The surface covered on this target, a bacterial YgiT-type zinc finger domain-containing protein, is made of two strands, one face of a helix and the neighbouring loops. Several tyrosines lie there among acidic and basic side chains.

Target sequence: MKHEKCEYCDGVVEQAVRRVPFRYKKETIYVDNVPVRVCRRCGEIYYEAEVYKKLEKIAANRTQIKSKVTFPLADYRMADTQ

The binder is a 67-residue minibinder that starts as: QIYFSFKELLELAKELKKEKDAISVFVFVSEKNKLFIVWETKKGKKFKLKFKRNEDGDFPLEAEIEN

Folding the sequences together gives this model.
Amino acid sequence: MKHEKCEYCDGVVEQAVRRVPFRYKKETIYVDNVPVRVCRRCGEIYYEAEVYKKLEKIAANRTQIKSKVTFPLADYRMADTQ
Amino acid sequence: QIYFSFKELLELAKELKKEKDAISVFVFVSEKNKLFIVWETKKGKKFKLKFKRNEDGDFPLEAEIEN
């Protein structure tokens, strides 16, 4: 079973492993080491059904996730900061 | 009700495999939150259903069929 052609361009879709943001019930987590398929031309990422199902299960049990990532939070009104 | 859950779409794909003489049924989701059900029949015809995931994680009935 293969999905080799991008749905959005003429690119070839190939397998990769990525850290991905995953939104579930209006909340977002990051999941590392996810087997994905990615278009070589436009970069669109695809999840097979079994992978997506596992992502949903992970997100549904998010209270069991112990690792965190942090990101800087900027305020648009800070544009004049040096 | 015109929305599908991910589980309901997986069940639809299972039924397509059983009832449509399909040789393959493939389900995948893009990062742009679109779900695709793609299948091929023994007669060589290929079909695609495309759904867009909403903010609540459901898929509204906006399927497109591609020949």

All structures and outcomes described here come from computation, and none has been measured. Each mutant is built on, and compared with, the best design so far, called the reference. Substitutions are always in the binder.

The first mutant, Val27Phe + Phe36Asn + Arg53Tyr, alters the first strand, the second strand and a loop of a starting design that has no reliable placement on the target. It is predicted to impair binding. The mutant cannot be placed with confidence either, so no contacts explain the result, and the start remains the reference.

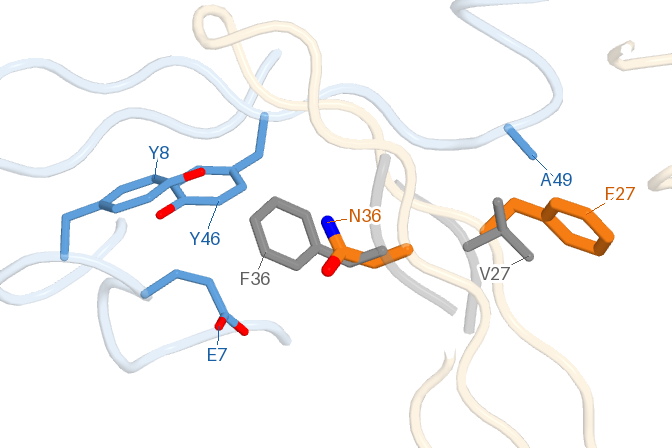
Val27Phe and Phe36Asn, with old side chains in gray, new ones in orange, and target Glu7, Tyr8, Tyr46 and Ala49 in blue. In every panel, a dashed line is a polar contact in that particular model; the discussion ignores those that don't recur across predictions.

Glu31Gln neutralizes a loop residue that has no assignable partners in the starting design. Predicted affinity increases, and this mutant becomes the reference. The binder now has a defined position: the backbone of Gln31 hydrogen-bonds to target Glu44 and pairs with the backbone of target Ile45, against which the residue also packs. Removing a negative charge near Glu44 probably lets the loop settle on the target strand.

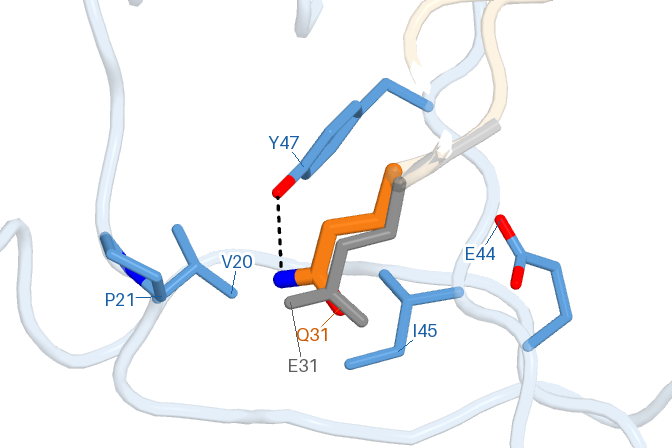
Glu31Gln beside target Val20, Pro21, Glu44, Ile45 and Tyr47.

Gly57Asn + Asp58Glu changes two loop residues, neither in steady contact with the target. The modelled interaction gets much stronger, and both substitutions are kept. Asn57 rests against target Tyr24 and hydrogen-bonds to the backbone of target Lys25, while Glu58 finds no partner. The backbone of binder Asn54 also bonds to target Arg23, although binder Arg53 now brings a like charge close to that arginine. Asn57 plausibly anchors the loop, but this mutant does not separate the two substitutions.

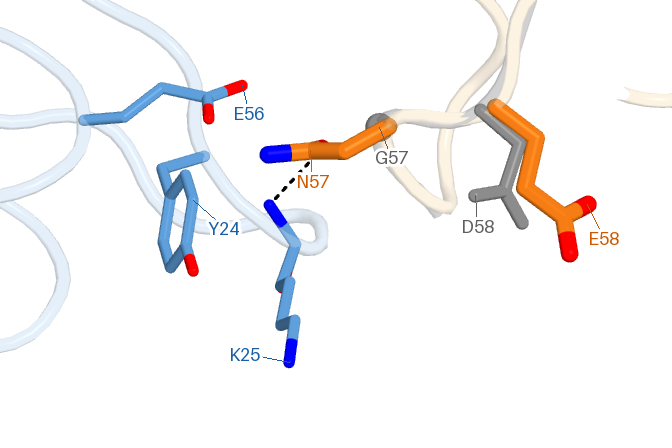
Gly57Asn and Asp58Glu with target Tyr24, Lys25 and Glu56.

In Gln1Asn + Asn33Asp + Lys34Glu, the old terminal residue has no lasting contact, Asn33 grazes target Arg23, and Lys34 just reaches target Tyr8. The combination is expected to help and is carried forward. Asp33 forms a salt bridge with Arg23, Glu34 lies against Tyr8 and hydrogen-bonds to it, and Asn1 stays free. Binder Phe28 and Phe36 gain packing with target His3 and Tyr8, respectively. The two carboxylates seem well matched to a positive charge and a hydroxyl donor, though their separate contributions are unknown.

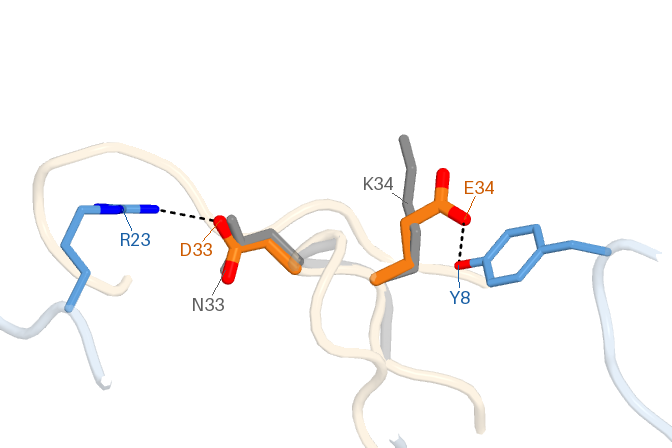
Lys34Glu and Asn33Asp with target Tyr8 and Arg23.

Phe6Asn + Glu34Asn + Glu55Arg involves three parts of the interface. Helical Phe6 sits against target Ala49, Tyr52 and Lys53, Glu34 bonds to target Tyr8, and loop residue Glu55 pairs backbones with target Lys26. Predicted affinity decreases sharply, and the mutant is dropped. The binder no longer has a dependable placement. Lost aromatic packing, a shorter side chain at position 34 and a positive charge near Lys26 could each contribute.

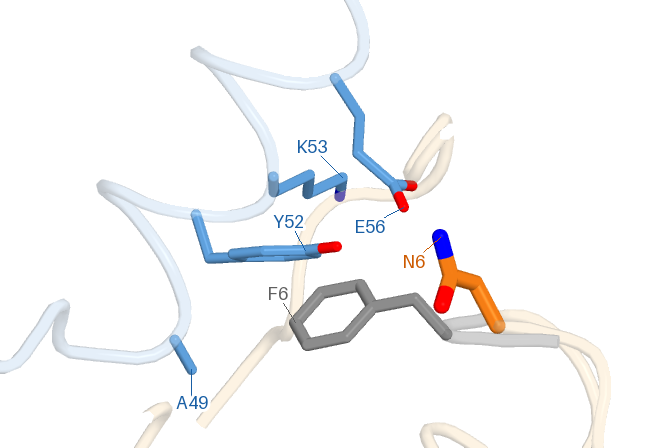
Phe6Asn, laid onto the earlier design's pose, with target Ala49, Tyr52, Lys53 and Glu56.

Gln31Glu + Asn57Gly restores two starting residues. In the reference, Gln31 engages target Glu44 and Ile45 and also hydrogen-bonds to target Tyr47, while Asn57 contacts target Tyr24 and Lys25. The pair is expected to hurt and is not kept. Glu31 retains those partners, but Gly57 loses both, which suggests a loosened loop, perhaps compounded by the restored charge.

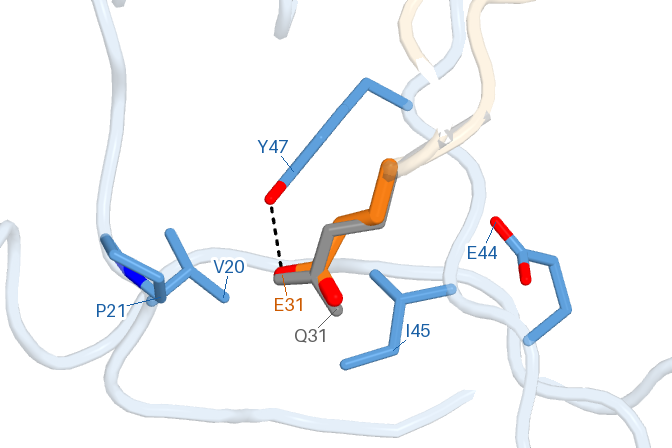
Gln31Glu among target Val20, Pro21, Glu44, Ile45 and Tyr47.

Val38Ile enlarges a second-strand residue with no consistent target contact. Predicted affinity is essentially unchanged, so valine stays. Ile38 only brushes target Glu7, and a hydrocarbon tip probably gains little from an acidic neighbour.

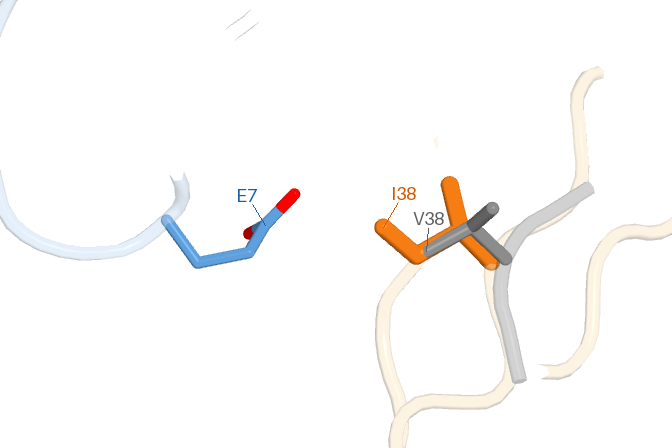
Val38Ile near target Glu7.

Leu9Val shortens a first-helix residue that lies away from the target. It is predicted to improve binding and enters the reference. Val9 makes no steady contact either, so the interface does not explain the gain; a shift in the binder's internal packing is one possibility.

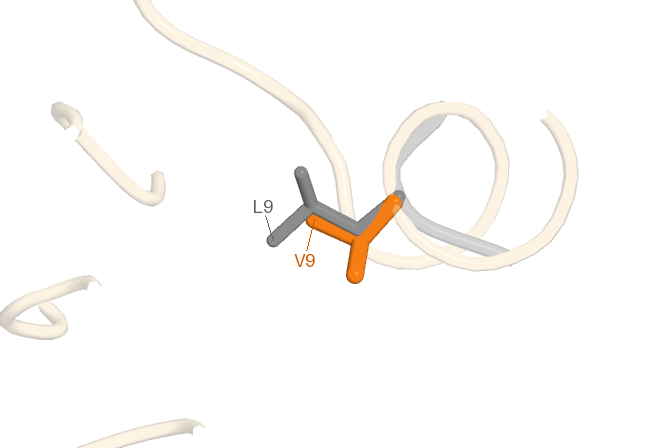
Leu9Val, with no target residue close enough to draw.

Leu49Phe puts a ring at a third-strand position that does not engage the target. The modelled interaction stays about as strong, and leucine is retained. Phe49 finds no target partner, and a salt bridge appears between binder Lys32 and target Glu44 without evident benefit.

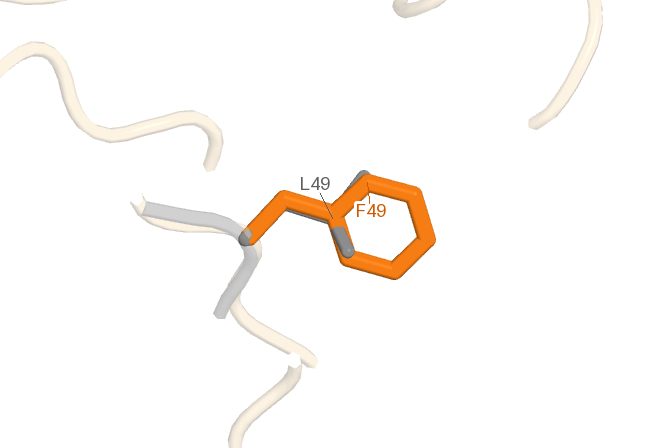
Leu49Phe, with no target residue within drawing range.

Glu11Lys + Trp39Phe + Leu49Phe combines that substitution with others in the first helix and second strand, all at positions lacking steady target contacts. This time the modelled interaction gets weaker, and the reference stands. The new residues remain off the interface, although binder Arg53 gains a hydrogen bond to target Tyr52. Since Leu49Phe alone is neutral, the cost probably comes from the other two or from the combination, in a way the contacts do not reveal.

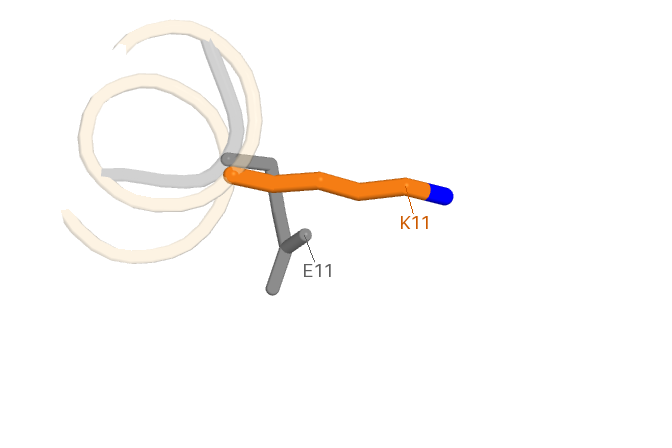
Glu11Lys, with no target residue near enough to show.

Asp56Glu lengthens a loop side chain that forms a salt bridge with target Lys26. Predicted affinity decreases, so aspartate stays. The bridge survives with glutamate, suggesting that the extra methylene adds flexibility or strain without adding an interaction.

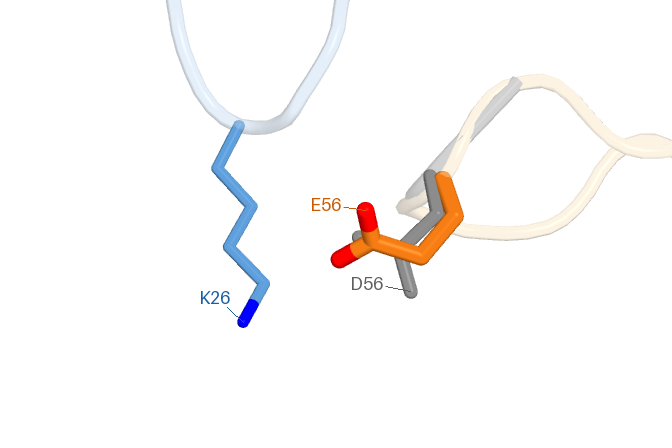
Asp56Glu next to target Lys26.

Asp21Gly + Phe26Asp replaces a loop residue without target partners and a first-strand ring lying against target Lys2. The mutant is predicted to impair binding and is set aside. Asp26 forms a salt bridge with target Arg37 but also approaches the like charge of target Glu4. Gly21 stays out of contact, and the bridge from binder Lys32 to target Glu44 reappears. Lost packing and repulsion may outweigh the new bridges, and glycine may also loosen its loop.

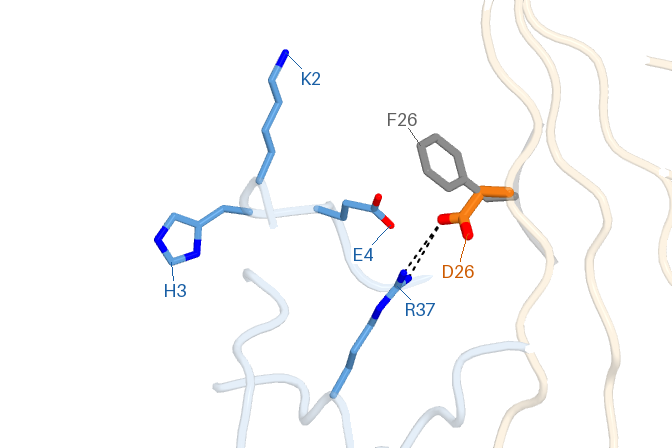
Phe26Asp with target Lys2, His3, Glu4 and Arg37.

Gln31Glu, now alone, puts a charge on the residue that meets target Glu44, Ile45 and Tyr47. It is expected to hurt badly, and glutamine is retained. The backbone bonds persist and binder Lys32 bridges to Glu44, but the hydrogen bond to Tyr47 disappears. Glutamate keeps that bond in the earlier double mutant, so an unfavourable charge near Glu44 is the more consistent explanation. The contacts do not show why the penalty is larger here.

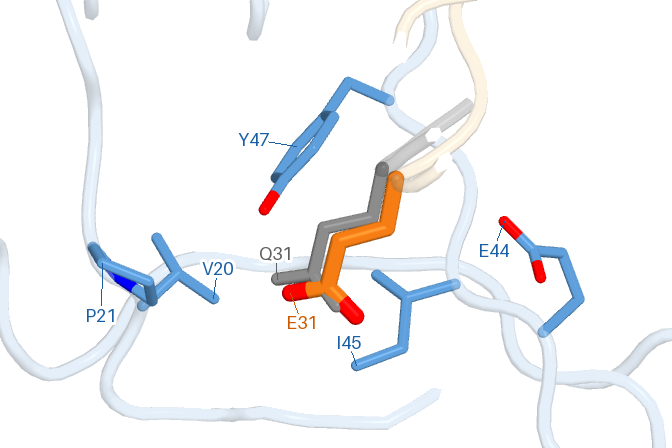
Gln31Glu as a single substitution, with target Val20, Pro21, Glu44, Ile45 and Tyr47.

Ser30Val changes a first-strand residue that hydrogen-bonds to target Tyr8 and nestles among that ring and target Glu44 and Tyr46. The modelled interaction gets far weaker, leaving serine in place. No reliable bound arrangement remains. Valine lacks the hydroxyl and is branched, so it likely both forfeits the bond and crowds a tight site.

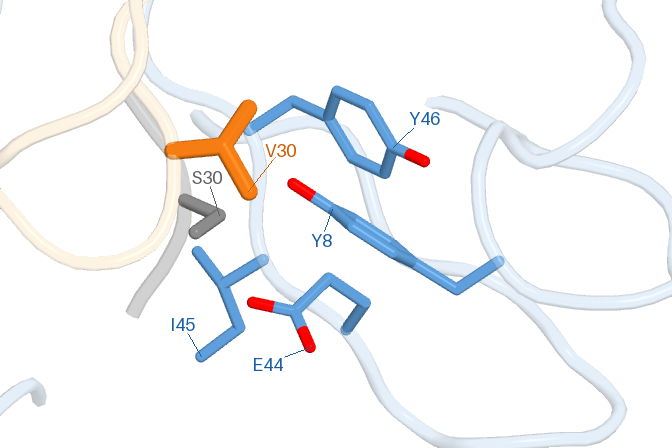
Ser30Val with target Tyr8, Glu44, Ile45 and Tyr46.

Phe59Tyr adds a hydroxyl to a loop ring that leans on target Tyr52. Predicted affinity decreases steeply, and the reference is unchanged. Tyr59 hardly reaches Tyr52, and binder Glu55 loses its backbone pairing with target Lys26. New bonds from binder Lys32 to target Glu44 and from binder Arg53 to Tyr52 do not compensate. The hydroxyl may fit poorly here and displace the loop.

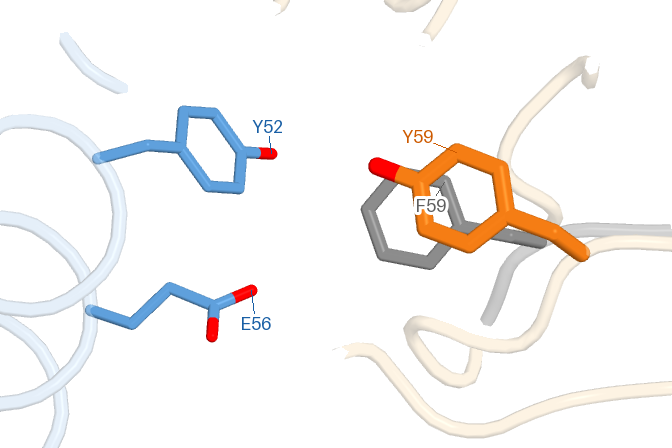
Phe59Tyr beside target Tyr52 and Glu56.

Lys48His replaces the third-strand residue that forms a salt bridge with target Glu7. It is predicted to impair binding severely, so lysine stays. The shorter, mostly neutral histidine makes only a hydrogen bond to Glu7. Binder Lys32 and Arg53 gain the same bonds as in the preceding mutant, while binder Glu55 and Asn57 lose theirs to the backbone of target Lys26 and Lys25. The charge pair may therefore help orient the whole binder.

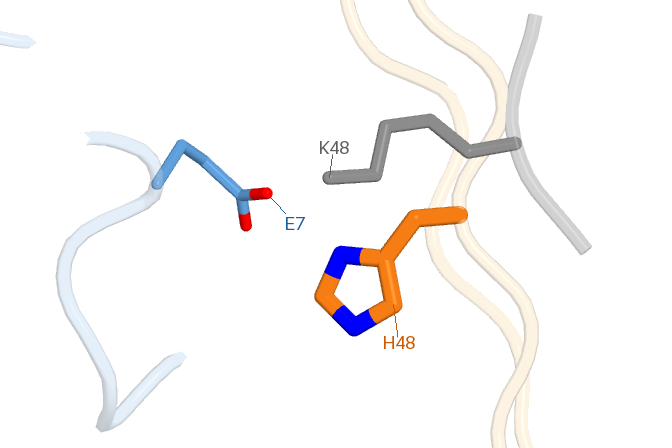
Lys48His with target Glu7.

Phe36Met exchanges a second-strand ring, in contact with target Glu7 and Tyr8, for a flexible chain. A large decrease in predicted affinity follows, and phenylalanine is kept. Met36 still meets Glu7 but loses Tyr8, while binder Lys32 again bridges to target Glu44. Ring-to-ring packing appears to supply something that hydrophobicity alone does not.

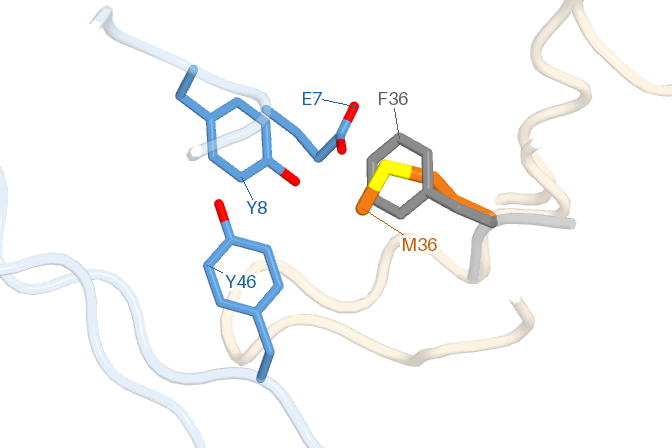
Phe36Met with target Glu7, Tyr8 and Tyr46.

Ser24Gly removes a first-strand side chain that has no persistent target contact. The substitution is expected to hurt and is not adopted. Gly24 has no partner either, so contacts offer no explanation, though glycine often destabilizes strands.

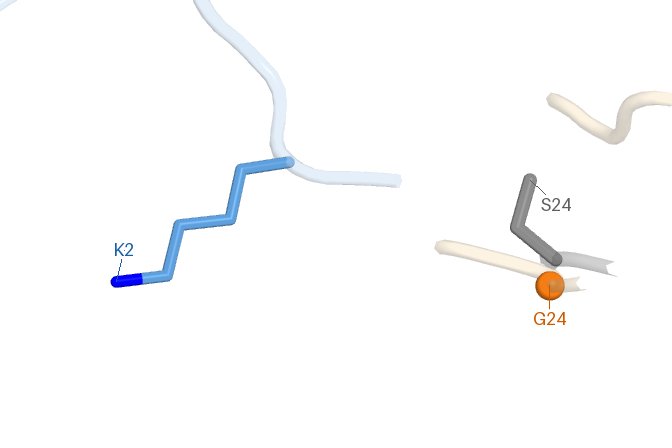
Ser24Gly near target Lys2.

The best design overall is the reference established by Leu9Val, which carries Gln1Asn + Leu9Val + Glu31Gln + Asn33Asp + Lys34Glu + Gly57Asn + Asp58Glu. Its predicted affinity is far above that of the start, and its interface is modelled with confidence.

Its sequence is: NIYFSFKEVLELAKELKKEKDAISVFVFVSQKDELFIVWETKKGKKFKLKFKRNEDNEFPLEAEIEN

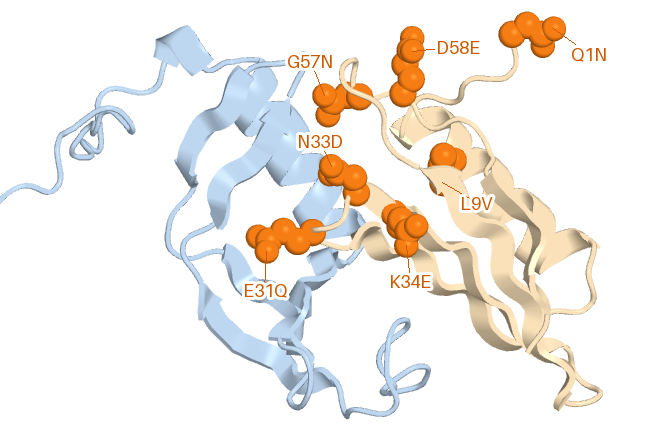
The whole final complex, with the target in pale blue, the binder in pale orange and side chains that differ from the start as orange spheres.

The predictions favor a binder that pairs its backbone with the target's, here through binder Val27, Val29 and Gln31 opposite target Ala49, Tyr47 and Ile45. Along that stretch they prefer a small hydroxyl side chain at position 30 and a neutral amide at 31. Around target Glu7 and Tyr8, they favor a long positive side chain at binder position 48 and an aromatic ring at 36. Binder Asp33 and Glu34 suit target Arg23 and Tyr8, and binder Phe6 and Phe26 cover the target helix and target Lys2, although these four are tested only in combinations.

In the binder loop facing target Tyr24 to Lys26 and Tyr52, the preferred residues are a short acid at 56, asparagine at 57 (also tested only in combinations) and phenylalanine at 59. Away from the interface, valine is favored over leucine at 9, and serine over glycine at 24. The predictions argue against a negative charge at 31, branching at 30, a longer acid at 56, a hydroxyl at 59, and giving up the ring at 36 or the charge at 48. An extra salt bridge is no sign of progress in itself, since the one from binder Lys32 to target Glu44 arises repeatedly in mutants with unchanged or lower predicted affinity.